# Fitting a minibinder to YhbS

An arginine stood out at this site on YhbS, a predicted N-acetyltransferase from Pseudomonas: a positive charge right beside a cluster of phenylalanines. Our binder, a 73-residue miniprotein, laid its first helix against them. Every structure and every effect on binding described here came from computation, not from experiment.

The target sequence: MHVLIRAATVDDVDTLITIRTSVVQNHLSVEQMADLGITPQVLIDALRTARCAWVAEVDGQASAFSMVDLEAGEVFAMFVLPTHENLGLGRRLMAEAEAALFEHHDRVYLVTDGRDGIRANGFYQRLGWLKAGGADGDDVRYEKRRAR

The starting binder: MISPFWFALLKIHFRALSREDIEEAIRRAREFIRNAEELLRRSRDPFETEDLQDVYDFYVRILEHLEELRARQ

Predicted starting complex, target first:
Amino acid sequence: MHVLIRAATVDDVDTLITIRTSVVQNHLSVEQMADLGITPQVLIDALRTARCAWVAEVDGQASAFSMVDLEAGEVFAMFVLPTHENLGLGRRLMAEAEAALFEHHDRVYLVTDGRDGIRANGFYQRLGWLKAGGADGDDVRYEKRRAR
Amino acid sequence: MISPFWFALLKIHFRALSREDIEEAIRRAREFIRNAEELLRRSRDPFETEDLQDVYDFYVRILEHLEELRARQ
């Protein structure tokens, strides 16, 4: 089994969308998202302007990704296909995301759905993230500071 | 239907907008909120009501963010 962690490029956009929609259900239609300005072009533009996303390949298959907003200091994507969980992909992808964010920020954050349960909390806490209270609705905010 | 992923992408998209385009986004968000309020008033199906409430809450978050962006400009 070969695992490769690499930076994402614009050629990965369709793959990232496929992984995201395979893991989490969308309640908004494609038309509703487009009305709000959420199109593949936003993702393409982000990837063209910065190294802000990473893909994990398992035996040549893209199986997980992370993505950050470098200006905001946020990790906003951390998704692993269910068939490839428990292979350490999330830890490695978070390491890349954190390194990129800490080049520009002393403190970084992420927001998760609070209904994700104990597994999600354990994962981020083991990586040194601390729960920082609630975000909007049922969302939970985690923060991490740059190591010395 | 509130996803931190999509909300983060919206924040990235909106941050790149001109002042004029932010004002248009605010007008559209307010229109969607009004439409959702009307649908909520008429809804009698609990599952439909729950979905409508999620959409309403999402547009309210969008409007709040857009108003913050406008205020910073």

Each design was built on, and compared with, the best one so far, which I'll call the template. Substitutions are always in the binder, and I'll say when a residue is the target's.

## Along the first helix

We begin with I12→N + H13→F. I12 had rested on target D69 and F76, and H13 on target V42. Swapping in this pair was predicted to leave a far weaker binder. No reliable pose emerged. A polar asparagine may have suited the aromatic surface poorly, but neither substitution was tested alone.

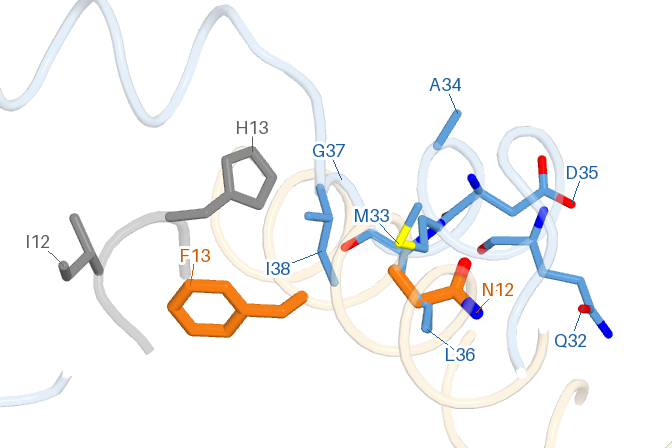
I12→N + H13→F near target L36, G37 and I38, with old side chains gray, new ones orange and target residues blue. The close-ups each come from a single predicted structure, whose polar contacts are dashed; the discussion ignores those that don't recur across predictions.

Next came M1→S + W6→D. M1 had grazed target H27, while W6 lay against target R20, N26, M33 and I38, hydrogen-bonding to N26. The pair likely favored complex formation, by this prediction, and became the template. S1 hydrogen-bonded to target N26 and H27, and D6 formed a salt bridge with target R20, our opening arginine. Pairing that charge plausibly helped, though the serine may share the credit.

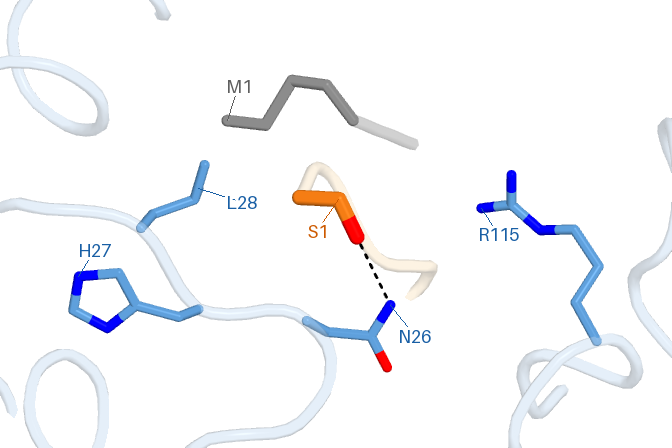
M1→S beside target N26, H27 and L28.

In A8→L + F32→Y, the alanine had sat on target F76, while F32 had no lasting contact. Given these substitutions, the design was expected to fall far short of the template. It could not be placed with confidence, perhaps because leucine needed more room than the target's ring allowed.

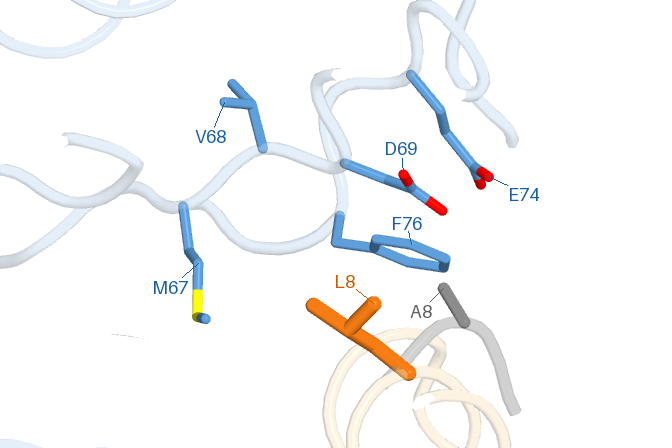
A8→L beside target D69, E74 and F76.

L10→A + F32→Y paired the same tyrosine with a change at L10, which had leaned on target I38. This was expected to improve binding, and both substitutions were kept. The pose shifted: A10 brushed target L36 and I38, while Y32 met target Q32 and hydrogen-bonded to target D35. The smaller side chain may have let the helix resettle. Since tyrosine was acceptable here, leucine at position 8 looked the likelier cause of the previous result.

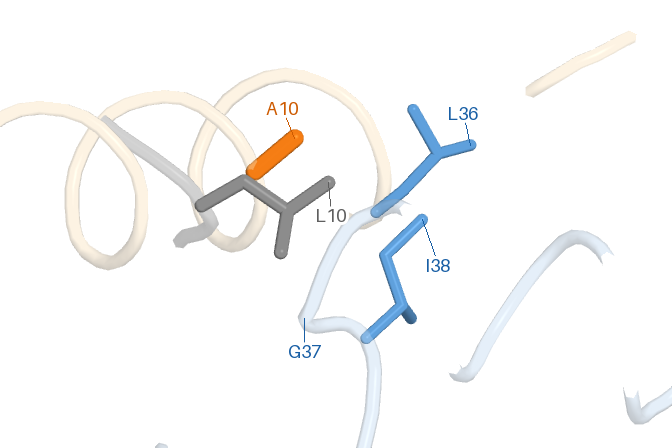
L10→A beside target L36, G37 and I38.

## The aromatic pocket

F5→Y added a hydroxyl to a ring nestled among target R20, F65, F76, A77 and F79. In summary, the prediction was a large setback. No dependable pose remained. Because this substitution came alone, I infer that the largely nonpolar pocket had either no room or no partner for a hydroxyl.

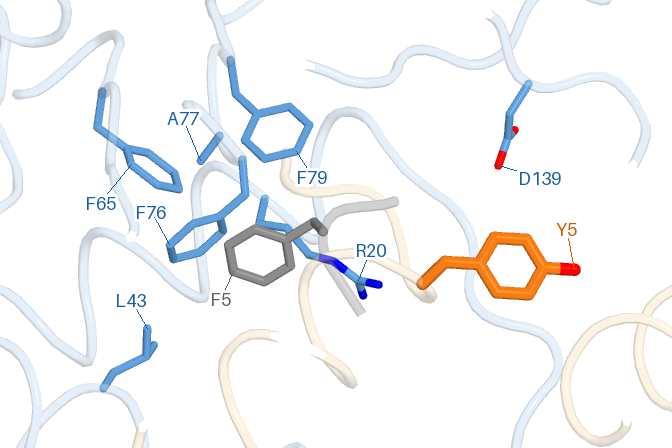
F5→Y among target R20, F65, F76 and F79.

F5→I + F58→Y changed that same ring along with F58, which had touched target L28 and L36. On this prediction, the pair would have made binding much weaker. The binder's placement was uncertain. Branched isoleucine probably could not fill the space of a flat ring, although a new hydroxyl near two leucines may also have cost something.

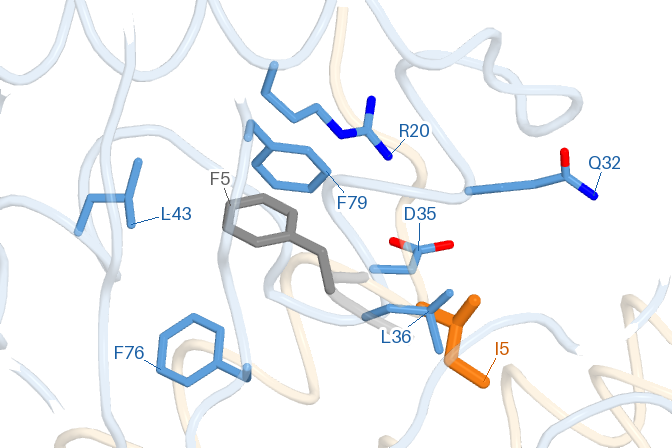
F5→I near target R20, F76 and F79.

## The amino terminus and the acidic edge

In P4→Q + D51→E, the proline had contacted target V111 and T112, and the aspartate target H27. Swapping these in was predicted to give a stronger binder, which became the template. Q4 stayed against target V111 and hydrogen-bonded to target D139, while E51 had no regular partner. Binder L9 and H13 also reached target V42. Glutamine's amide offered bonding that proline could not, a plausible contribution that was never isolated.

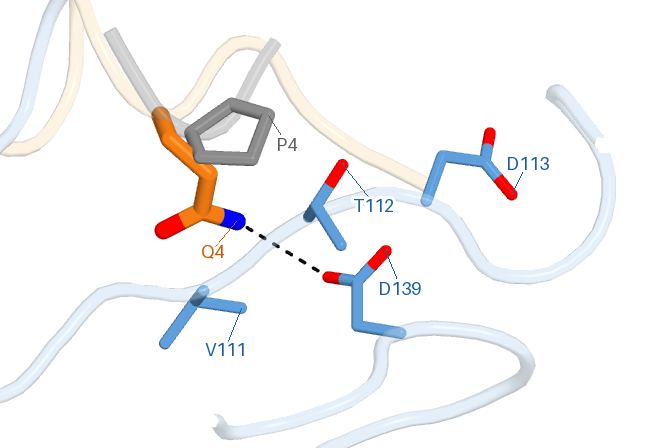
P4→Q beside target V111, T112 and D139.

Then came A8→G + R61→K. A8 had rested on target F76, and R61 had formed salt bridges with target D136 and D139, also bonding to the former's backbone. As modelled, the pair likely disfavored complex formation heavily. There was no trustworthy pose. Glycine removed a methyl group and tends to loosen helices, while lysine kept the charge without arginine's forked tip; either could have mattered.

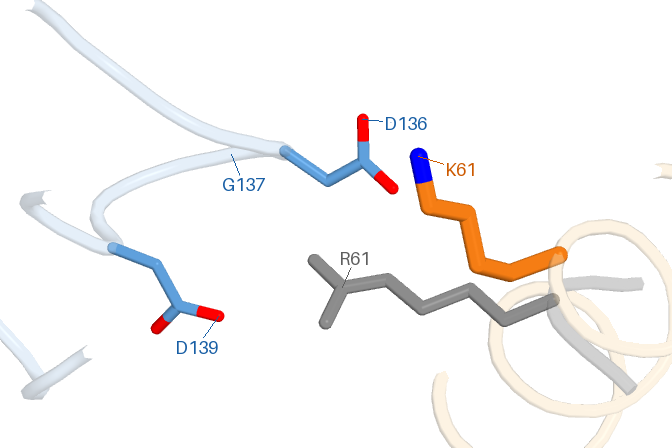
R61→K beside target D136, G137 and D139.

I2→R replaced a loop residue that had only skimmed target D139. Given this substitution, the design was expected to surpass the template, and it took over that role. R2 lay against target V24 and made backbone hydrogen bonds with target R20 and N26. Binder D6 gained a hydrogen bond to target N26, and binder S1 replaced Q4 in bonding to target D139. Arginine made no salt bridge, so the benefit seemed to come from a better-seated terminus.

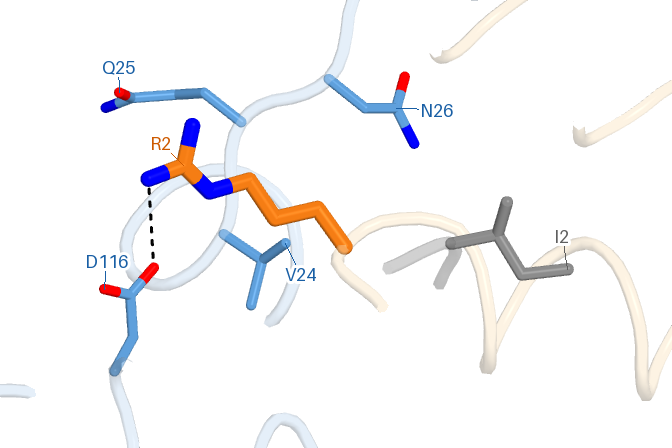
I2→R beside target V24, Q25, N26 and D116.

## Around the target's L36

Y59→F removed a hydroxyl from a residue that had touched target Q32 and L36 and hydrogen-bonded to Q32. This was expected to weaken binding greatly. No convincing pose was found. With nothing else changed, the hydroxyl appeared important, probably through that hydrogen bond.

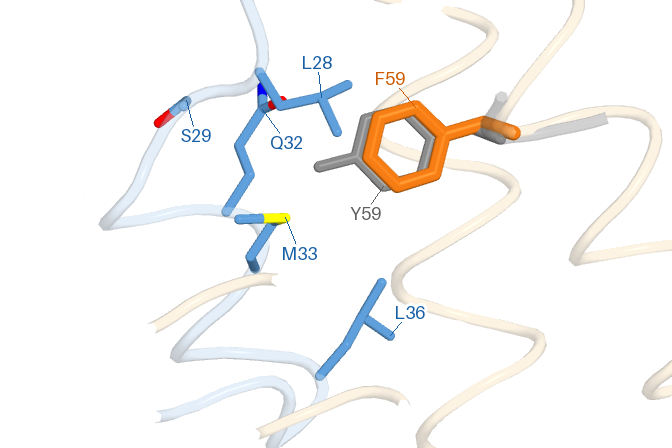
Y59→F near target Q32, M33 and L36.

In L9→D + I62→P, the leucine had packed against target V42, L43 and F76, while I62 had only just reached target L36 and I38. The computed verdict was a major setback. The binder found no clear position. A charge on a greasy surface and a proline inside a helix were both plausible causes.

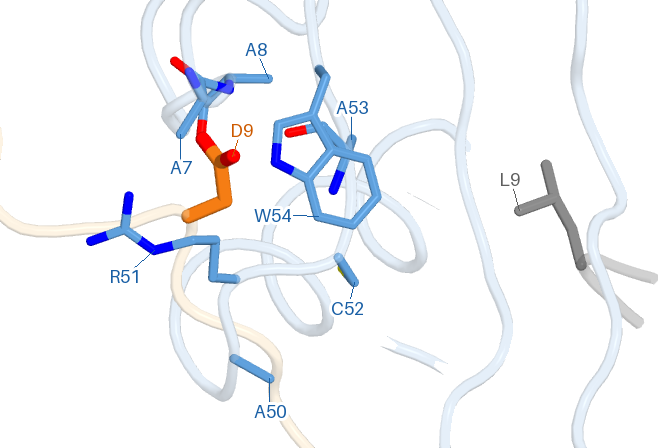
L9→D, drawn with target A50, R51, C52 and W54.

F14→D + R61→H altered a ring lying on target L36 and an arginine paired with target D139. On this prediction, binding would have been far weaker. Neither new residue held a contact, and binder D6 lost touch with target L28 and M33. The design apparently gave up both nonpolar packing and a salt bridge without replacing them.

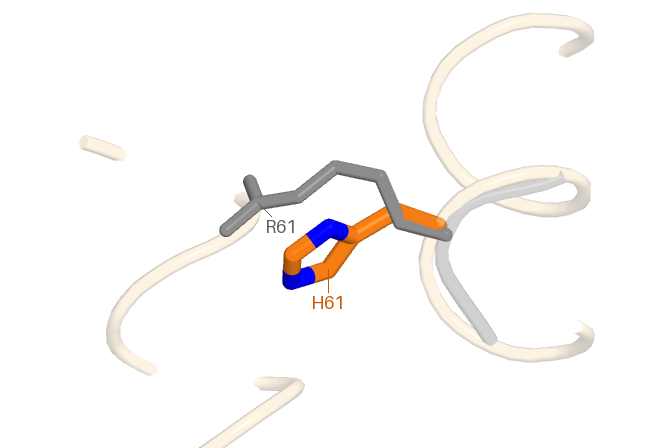
A close view of R61→H in the binder.

## The target's N26 loop and its neighbors

In R2→P + R28→Q, R2 had engaged target R20, V24 and N26, and R28 had formed a salt bridge with target D35. Swapping in the pair was predicted to leave a much weaker binder. The pose moved, and neither replacement kept a partner. Proline lacks a backbone hydrogen-bond donor and glutamine lacks a charge, so two anchors may have gone together.

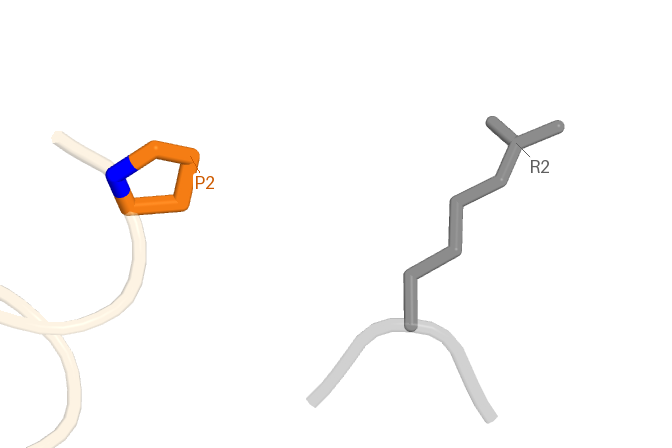
A close view of R2→P in the binder.

S3→L enlarged a residue in glancing contact with target N26 and L28. By the calculation, it likely disfavored complex formation, though less severely than the previous design. L3 did pack against target H27 and L28, but binder R2 lost its bond to target N26, and binder R28 its salt bridge to target D35. The added bulk seemed to disturb more than it supplied.

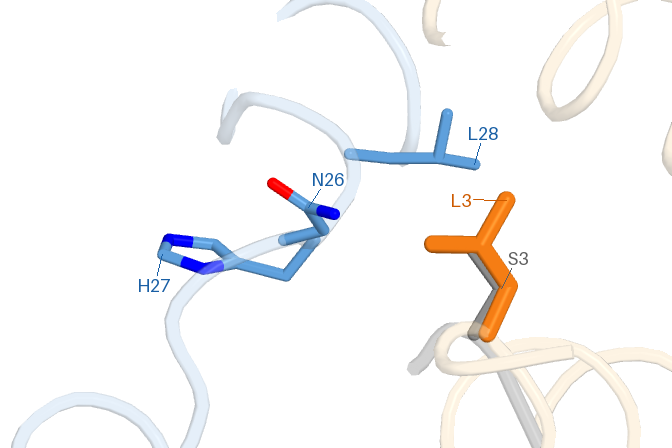
S3→L beside target N26, H27 and L28.

D6→S + A25→D followed. D6 had paired with target R20 and contacted target N26, L28 and M33; A25 had brushed target L36. Given these substitutions, the design was expected to fall far below the template. No pose could be trusted. Serine could not supply the salt bridge, and the new aspartate may have been unwelcome near a leucine.

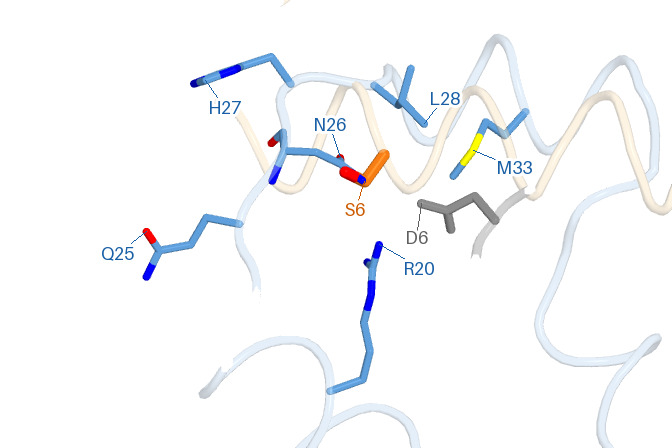
D6→S among target R20, N26, L28 and M33.

## The central face and the third helix

F5→I + A10→W changed the pocket phenylalanine and an alanine resting on target I38. The pair was expected to weaken binding sharply. In a shifted pose, I5 only grazed target M78 and F79, W10 had no stable contact, and binder E68 approached the like charge of target D136. Too little bulk in the pocket, too much beside it, or both could have displaced the helix.

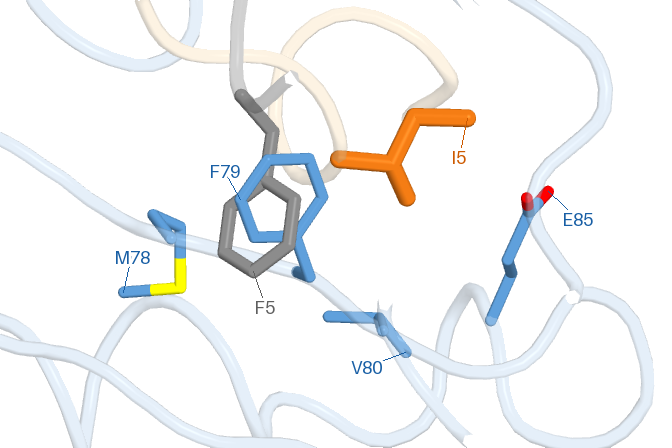
F5→I near target M78, F79 and V80.

In E51→R + Y59→F, the glutamate had by now hydrogen-bonded to target H27, and the tyrosine to target Q32. In sum, this was a large predicted setback. No reliable pose resulted. Since Y59→F had done similar damage alone, we learned little about the arginine.

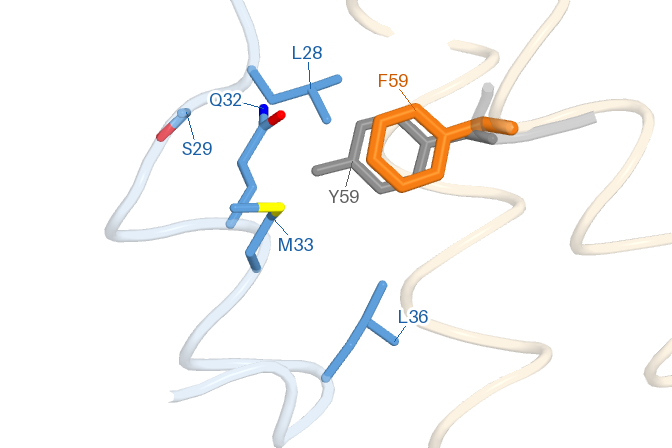
Y59→F near target L28, Q32 and L36.

I12→F + E51→G replaced an isoleucine touching target V42, D69 and F76, and the glutamate bonded to target H27. On this prediction, the pair would have made binding much weaker. F12 kept target D69 and F76 but lost V42, G51 had no steady partner, and the backbone hydrogen bonds of binder S1 and R2 disappeared. A bulkier ring or a more flexible third helix might have unseated the terminus, though the contacts did not show which.

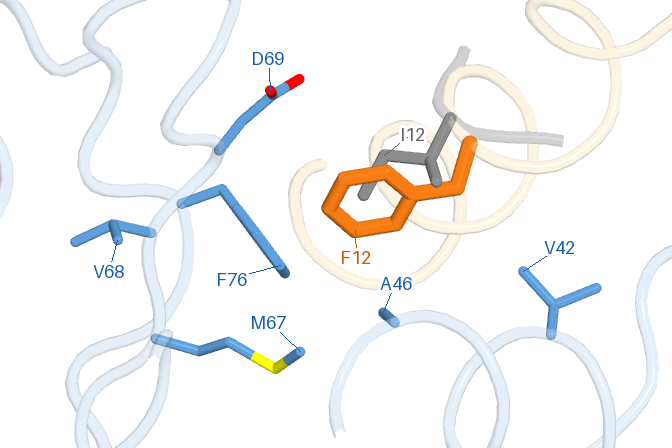
I12→F beside target V42, D69 and F76.

## The whole interface

The best design overall was the one that introduced I2→R. It carried M1→S + I2→R + P4→Q + W6→D + L10→A + F32→Y + D51→E and was predicted to bind far better than the start, with a confidently modelled interface.

Its sequence: SRSQFDFALAKIHFRALSREDIEEAIRRAREYIRNAEELLRRSRDPFETEELQDVYDFYVRILEHLEELRARQ

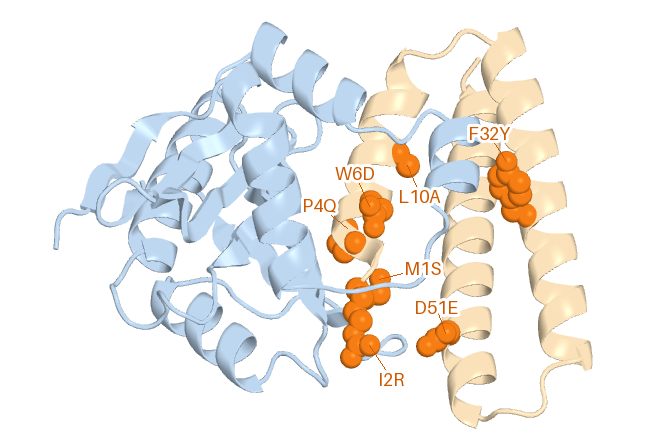
The final complex, with the target pale blue, the binder pale orange and side chains that differ from the start as orange spheres.

So what did this target want? The predictions favored a first helix with phenylalanine at position 5 in the aromatic pocket, aspartate at 6 facing target R20, alanines at 8 and 10, and aliphatic side chains at 9 and 12. Ahead of that helix, they favored arginine at 2 between serines at 1 and 3.

Around this core, the favored design set tyrosines 32 and 59 against target D35 and Q32, and phenylalanines 14 and 58 against target leucines. Binder R28 and R61 met target aspartates, while K11 and R15, never varied, paired with other acidic residues.

The clearest evidence came from single substitutions at positions 2, 3, 5 and 59; the rest relied on pairs. The predictions argued against adding a hydroxyl at 5, removing one at 59, or placing a bulky leucine at 3. More tentatively, they disfavored polar residues on the nonpolar face, lost salt bridges, and new glycines or prolines along the interface.